# Fitting a helical minibinder to a GRAM domain

The surface in question belongs to a GRAM domain-containing protein from Bacillales. It is a stretch of β-strands bordered by loops: one loop presents an arginine, another carries histidines, and a third is largely hydrophobic, with a tryptophan nearby. A 77-residue minibinder covers it, mainly with its third and fourth helices.

Target sequence: MKLKRNESIVQENIAANLFRGREGVGGKLTITSERLYFQPHSHNNQTQPLELHLNDITAVEKRNTLFVIPNGMKIKMHNGQEHKFVVWKRAEIIGMIQDTKMKQKMTVIIKTR

Starting binder: DEEEEDDEELERLLEEFLKFVDPDEARRARRLVRRMKEAGLKEELKELRMILQGGRDDREKGVAFLKQFIRYPEAAQ

Modelled complex:
Amino acid sequence: MKLKRNESIVQENIAANLFRGREGVGGKLTITSERLYFQPHSHNNQTQPLELHLNDITAVEKRNTLFVIPNGMKIKMHNGQEHKFVVWKRAEIIGMIQDTKMKQKMTVIIKTR
Amino acid sequence: DEEEEDDEELERLLEEFLKFVDPDEARRARRLVRRMKEAGLKEELKELRMILQGGRDDREKGVAFLKQFIRYPEAAQ
């Protein structure tokens, strides 16, 4: 991925699975100051990255898989789309996303240096 | 039919990961999947297949998931 001029990495190389259609797509998730970026591994049928801008995310929710396994999260977008992931250490990952979104909002509200 | 193909793929994926768990865990995993099929838990079986499919490049994560899968359903009963 190519970072924008004022974009910084919060966490990279997060192992993640994306539920895409009927396929479970393994890949790597990166959290930046502006977006979530998911790069599928090359062996998948579809390898196009998924890019979710933090400004477009309305909610990040815990989602158990198979009813009870606490390894999933769901990302809701302003346009009504939802993206379902399996991640490890999901509380940590959700916290990073929410914290990054809060910092982004504060920058908009409070004049940055 | 599509369900039979999905079940066959699930079984193939399952066996790839079960090589890395002990025989008792492997038997429990197979039994649980069989019970899910007999109970008609189609959406759950699709979800399991998709999780294992996505974990093919990260064997350690896939195995860790299966160990949770074996424990959680039985603990809930």

All structures and outcomes here come from a predictive model, and real binding may differ. Each trial applies one or more swaps to the current lead, the best design up to that point, and is compared with it.

## 1. R49V

Arg49, on the binder's third helix, hydrogen-bonds to the backbone of the target's Arg22, although this brings like charges close together. The swap to valine is disfavored by the calculation, and the complex has no reliable pose. Valine removes the repulsion but cannot make the hydrogen bond and suits a helix less well, which may together cost more than it saves.

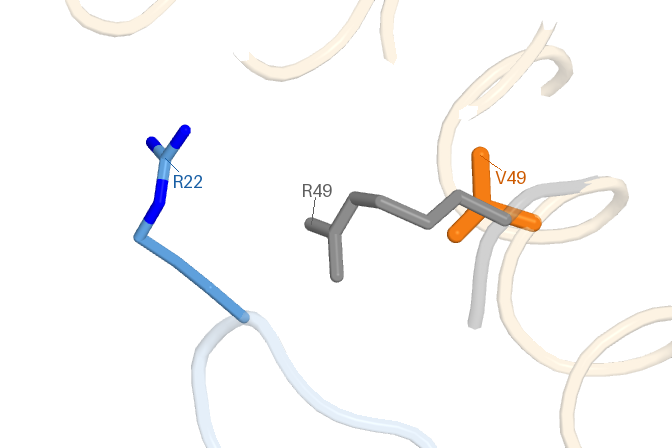
R49V beside the target's Arg22, with the old side chain in gray, the new one in orange and the target in blue. In every panel, a dashed line is a polar contact in that particular model; the text follows the consensus of the predictions, so the two can differ.

## 2. L48S and G54A

Both swaps fall on helix 3, where Leu48 rests against the target's Leu66 and Gly54 makes a backbone-to-backbone hydrogen bond with the target's Gly24. The pair is inferior by the score, with no dependable placement of the binder. Serine gives up hydrophobic surface, and alanine may crowd a close approach of backbones; either could be responsible.

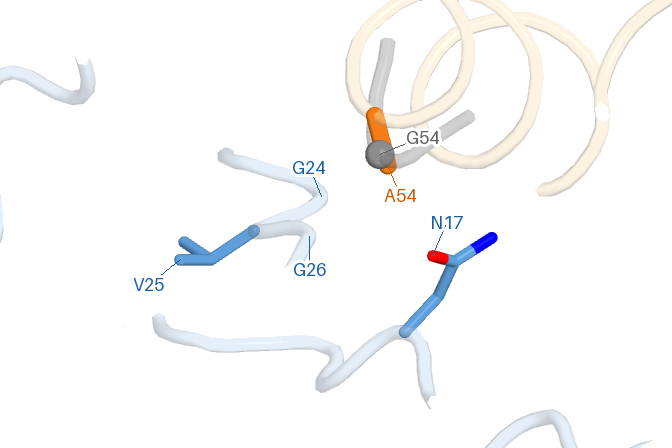
G54A with the target's Asn17, Gly24, Val25 and Gly26.

## 3. E44Q

The binder's Glu44, early in helix 3, lies against Phe67 in the target's hydrophobic loop. With glutamine here, predicted affinity is higher, and the variant becomes the current lead. Gln44 touches the same ring, so the contacts do not explain the gain. A neutral amide may simply be easier than a carboxylate to place beside a nonpolar surface.

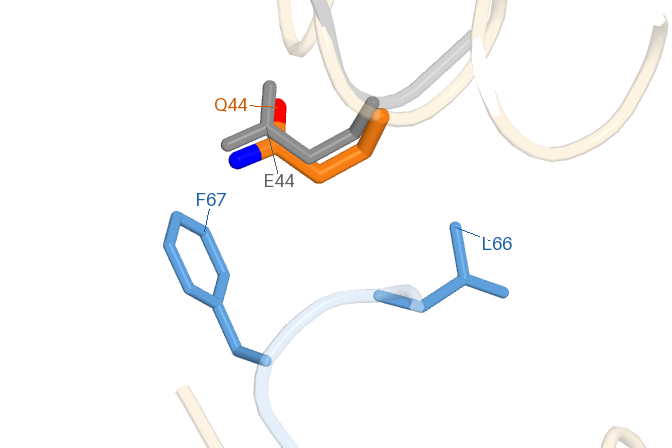
E44Q with the target's Leu66 and Phe67.

## 4. G54H

This trial changes only Gly54, whose backbone bonds to the target's Gly24. Histidine underperforms badly in silico, and the model cannot settle on a pose. As with the earlier alanine variant, the likely difficulty is space: where main chains meet directly, a side chain can hold them apart.

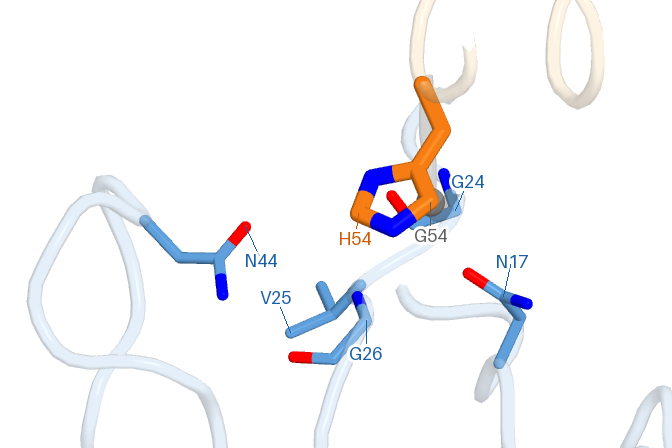
G54H with the target's Asn17, Gly24, Val25, Gly26 and Asn44.

## 5. Q53L

Next door on the binder, Gln53 leans on the target's Glu23 and hydrogen-bonds to the backbone of Gly24. Leucine is strongly disfavored by the calculation, leaving the binding mode uncertain. It is similar in size but has no amide, so the target's backbone probably loses a polar partner.

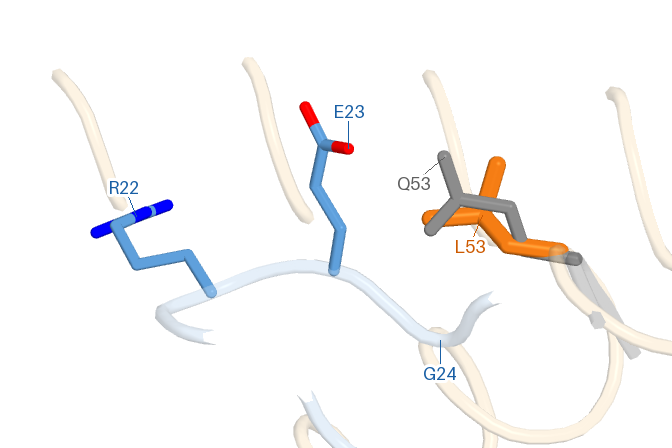
Q53L with the target's Arg22, Glu23 and Gly24.

## 6. E47L

Glu47, in the middle of helix 3, forms a salt bridge with the target's Arg63, hydrogen-bonds to the backbone of Leu66, and nestles against Phe19, Thr65 and Leu66. Predicted affinity is much lower with leucine, and no trustworthy pose emerges. The neighbors look inviting for a hydrophobic residue, but the carboxylate's polar interactions appear to matter more.

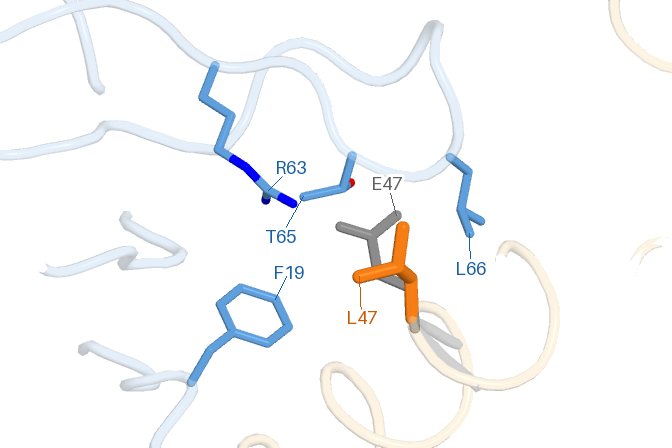
E47L, laid onto the earlier design's pose, with the target's Phe19, Arg63, Thr65 and Leu66.

## 7. Q53I

Isoleucine now replaces the binder's Gln53, the partner of the target's Glu23 and Gly24. By the score it is far inferior, and the binder's position is again unresolved. Two differently shaped hydrophobic residues giving the same result points to the missing amide as the common cause.

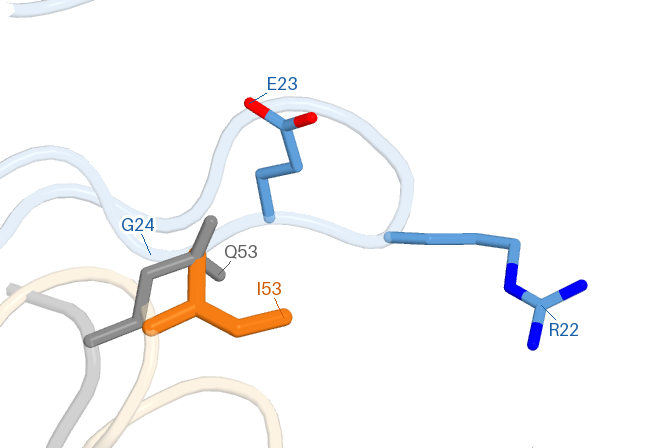
Q53I with the target's Arg22, Glu23 and Gly24.

## 8. E47D

This swap shortens the binder's Glu47, which reaches both Arg63 and the Leu66 backbone on the target, while keeping its charge. The variant underperforms in silico, though by less than the leucine did.

Asp47 retains the salt bridge and the contact with Phe19 but loses Thr65 and Leu66, including the backbone hydrogen bond. Nearby, the binder's Leu41 and Gln44 pick up the target's Phe67 and Leu66 respectively, and Gln53 shifts its packing from Glu23 to Gly24. Charge seems to do part of the job, with glutamate's length needed for the rest.

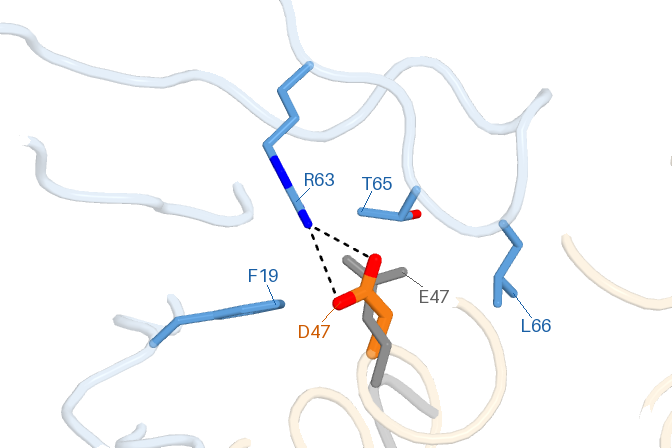
E47D with the target's Phe19, Arg63, Thr65 and Leu66.

## 9. E47Y

Tyrosine takes the place of the binder's Glu47, between the target's Phe19, Arg63 and Leu66. The calculation disfavors it heavily and offers no firm pose. A hydroxyl can hydrogen-bond, but it cannot replace the charge facing Arg63, and the ring may be too bulky.

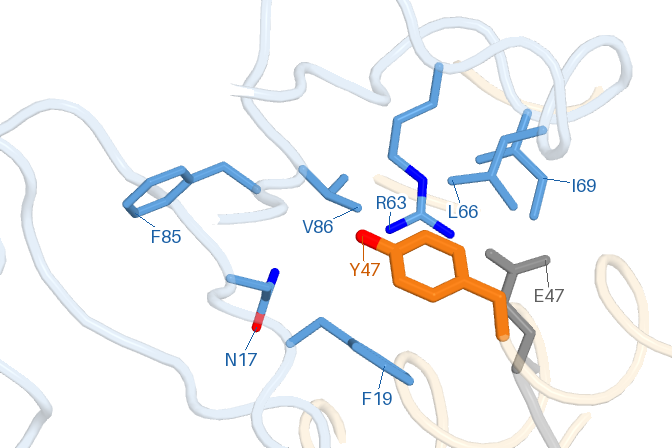
E47Y with the target's Asn17, Phe19, Arg63, Leu66, Ile69, Phe85 and Val86.

## 10. K46L

Lys46, also on helix 3, has no consistent contact with the target. Leucine here outperforms the current lead by a wide margin in silico and is carried forward.

Leu46 settles against the target's Arg22. The binder also gains hydrogen bonds from Gln53 to the target's Glu23 and from Gln68 to Asn71, while Gln44 reaches Leu66 and Leu48 draws away from it. An arginine has a long aliphatic stem, so leucine plausibly supplies a packing partner while removing a nearby positive charge.

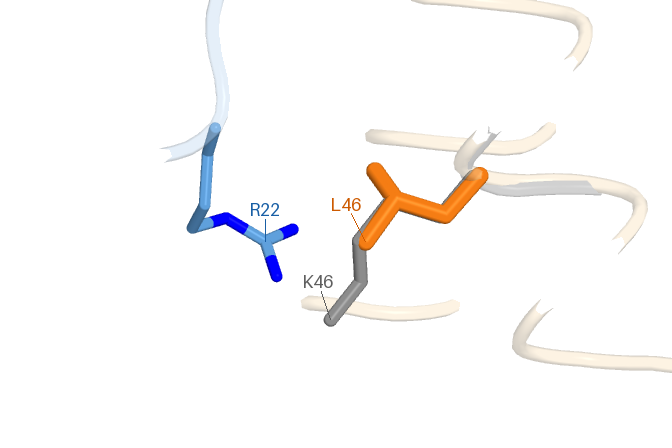
K46L beside the target's Arg22.

## 11. Q53A and D57G

The binder's Gln53 now hydrogen-bonds to both Glu23 and the Gly24 backbone, and Asp57, in the following loop, sits against the target's His41 and His43. Trimming both gives a much lower predicted affinity.

Ala53 only grazes Gly24, and Gly57 scarcely reaches His43. The binder's Arg56 gains a backbone hydrogen bond to His43, but the Gly54 bond to the target's Gly24 disappears, as does the salt bridge from binder Glu2 to Arg22. This edge of the interface seems to loosen, though the loss cannot be divided between the swaps.

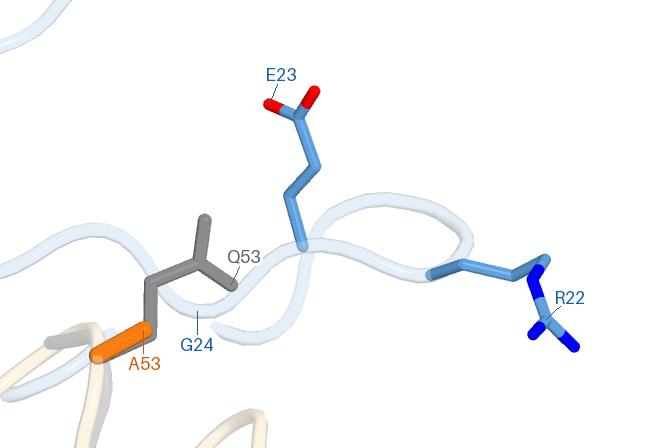
Q53A with the target's Arg22, Glu23 and Gly24.

## 12. R49E and Q53R

The binder's Arg49 bonds to the backbone of the target's Arg22, and Gln53 to Glu23 and Gly24. The swaps would set an opposite charge near each of Arg22 and Glu23. The result is far inferior by the score, without a credible pose. Pairing charges on paper may not make up for disturbing backbone hydrogen bonds, although neither swap is tested alone.

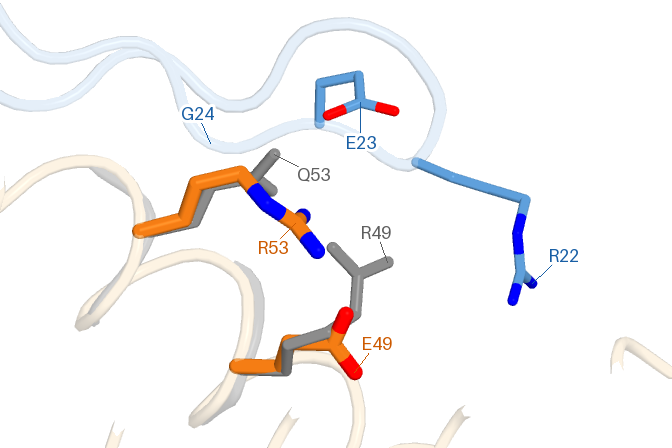
Q53R and R49E, laid onto the earlier design's pose, with the target's Arg22, Glu23 and Gly24.

## 13. Q68R

On helix 4, the binder's Gln68 contacts the target's Ile69 and hydrogen-bonds to Asn71. Arginine falls far below the current lead in predicted affinity, and the model no longer places the binder with any certainty. A longer, charged side chain probably fits poorly where a neutral amide can both donate and accept hydrogen bonds.

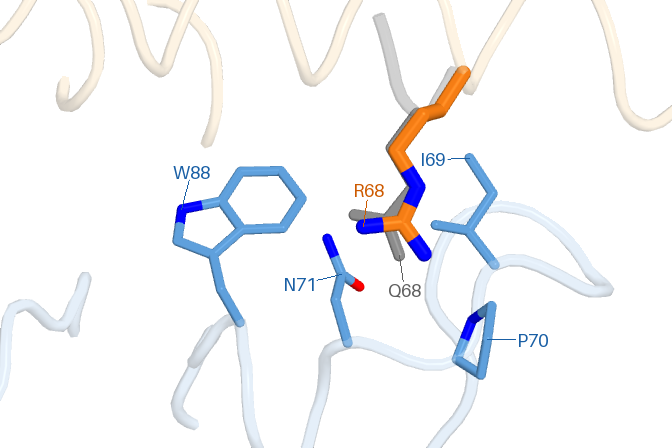
Q68R with the target's Ile69, Pro70, Asn71 and Trp88.

## 14. E47M

Methionine offers similar length and flexibility to the binder's Glu47, which bridges the target's Arg63 and Leu66 backbone. It is sharply disfavored by the calculation, and no convincing pose results. Reach alone appears insufficient: every uncharged replacement at this position has fared worse than aspartate.

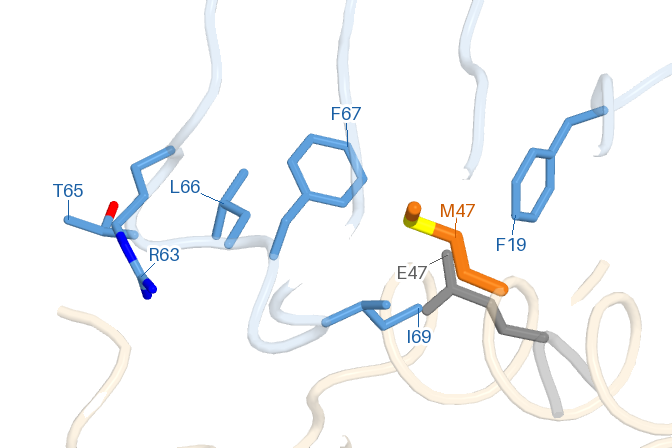
E47M with the target's Phe19, Arg63, Thr65, Leu66, Phe67 and Ile69.

## 15. D6E and K61F

Asp6, on the binder's first helix, forms a salt bridge with the target's Arg22, while Lys61, on helix 4, lies against Ala15 and Trp88. Together the swaps are superior by the score, and both enter the current lead.

Glu6 makes no lasting contact. Phe61 spreads across the target's Ala15, Ala16, Asn17, Val86 and Trp88. The binder's Ala64 and Phe65 also close on Trp88, and Phe65 reaches Asn71, while Glu47 loses touch with Thr65. An aromatic ring covering this mostly nonpolar patch is the likelier source of the gain, but no variant separates the swaps.

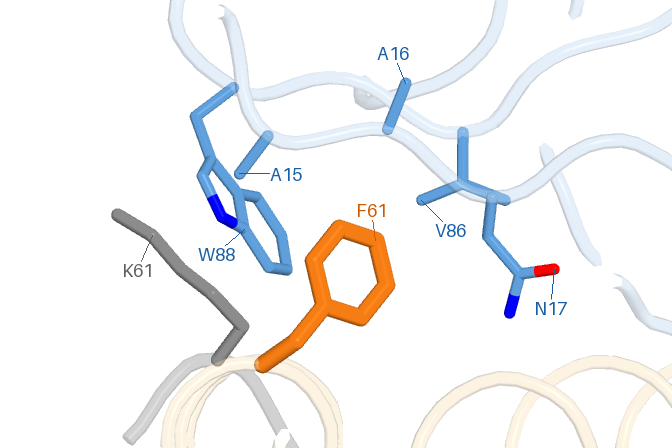
K61F with the target's Ala15, Ala16, Asn17, Val86 and Trp88.

## 16. I51V

The binder's Ile51, on helix 3, touches the target's Phe19, Thr65 and Val86, and its backbone hydrogen-bonds to Asn17. Valine leaves predicted affinity essentially unchanged, so isoleucine stays. Val51 keeps Asn17 and Phe19 but falls short of Thr65 and Val86. The binder's Glu47 and Phe65 move onto Thr65, perhaps compensating, though Phe65 leaves Asn71.

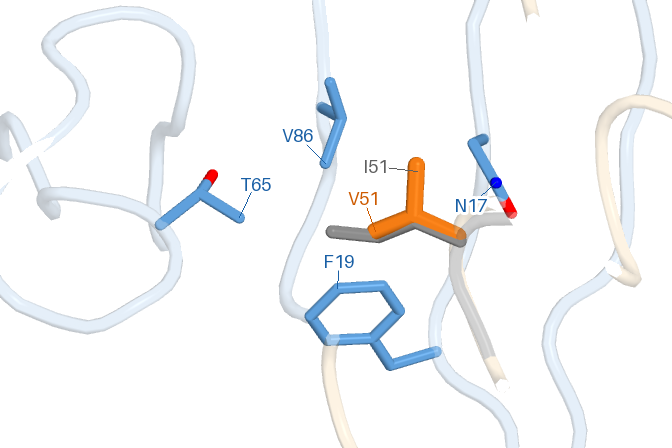
I51V with the target's Asn17, Phe19, Thr65 and Val86.

## 17. L48F and A64G

By now the binder's Leu48 only brushes the target's Leu66, while Ala64 rests on Trp88. The double swap performs about equally in silico and is not kept. Phe48 and Ala75 of the binder gain contact with Leu66, and Glu47 with Thr65. Gly64, however, hardly touches Trp88, and Phe65 loses both Trp88 and Asn71. Gains and losses may cancel, or both may be minor.

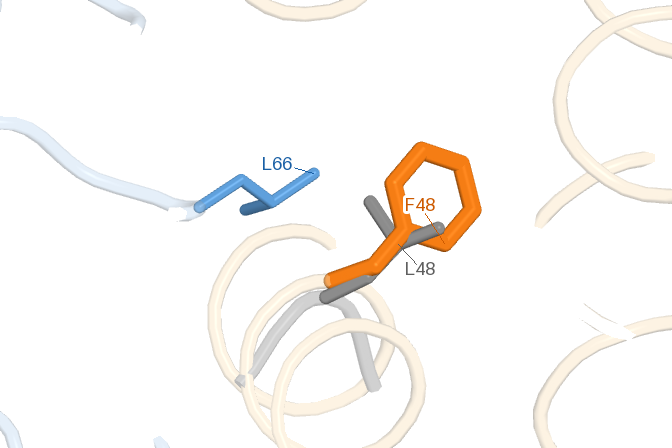
L48F beside the target's Leu66.

## 18. L41K

Leu41, in the binder loop before helix 3, makes no persistent target contact. The calculation has no real preference between it and lysine, and the current lead stands. Lys41 also stays clear of the target. Elsewhere the binder's Phe65 exchanges Asn71 for Thr65, Glu47 stops packing against Leu66, and Ile51 leaves Thr65. The position probably lies too far out to matter much.

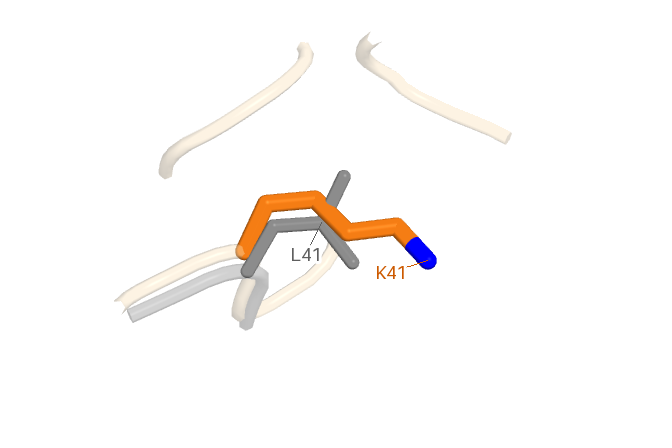
L41K, with no target residue close enough to be drawn.

## The best design and what this target wants

The best design comes from trial 15 and carries D6E, E44Q, K46L and K61F. Its predicted affinity is much higher than that of the starting binder, and the model is confident of its interface.

Final binder: DEEEEEDEELERLLEEFLKFVDPDEARRARRLVRRMKEAGLKEQLLELRMILQGGRDDREFGVAFLKQFIRYPEAAQ

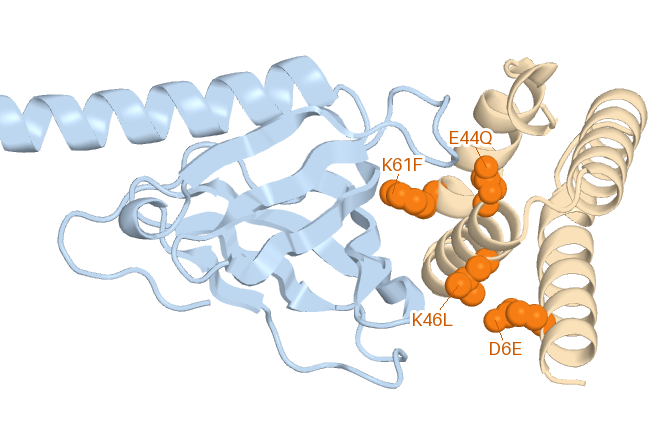
The final complex, with the target in pale blue, the binder in pale orange and the side chains that differ from the start as orange spheres.

The predictions favor a binder that keeps a few precisely placed polar groups and surrounds them with nonpolar packing. On helix 3, position 47 calls for glutamate, with the charge to pair with the target's Arg63 and the length to reach the Leu66 backbone. Position 53 does best as glutamine, bonded to Glu23 and Gly24, and position 49 as arginine, bonded to the Arg22 backbone. Position 54 is best left as glycine, close against the target's strand, where its backbone partner in the final model is Gly26. On helix 4, Gln68 is preferred to arginine opposite the target's Asn71.

The computed gains come where binder charges give way to neutral side chains: leucine at 46 against the target's Arg22, glutamine at 44 beside Phe67 and, with the caveat that it arrives alongside D6E, phenylalanine at 61 between Ala15, Val86 and Trp88. The binder's Met50, Phe65, Phe69 and Tyr72 add further packing in the model but remain untested. Position 51 tolerates valine, and position 41 lysine.

What the predictions argue against is replacing Glu47, Arg49 or Gln53 with hydrophobic residues, adding bulk at Gly54, or introducing charges at the expense of existing hydrogen bonds.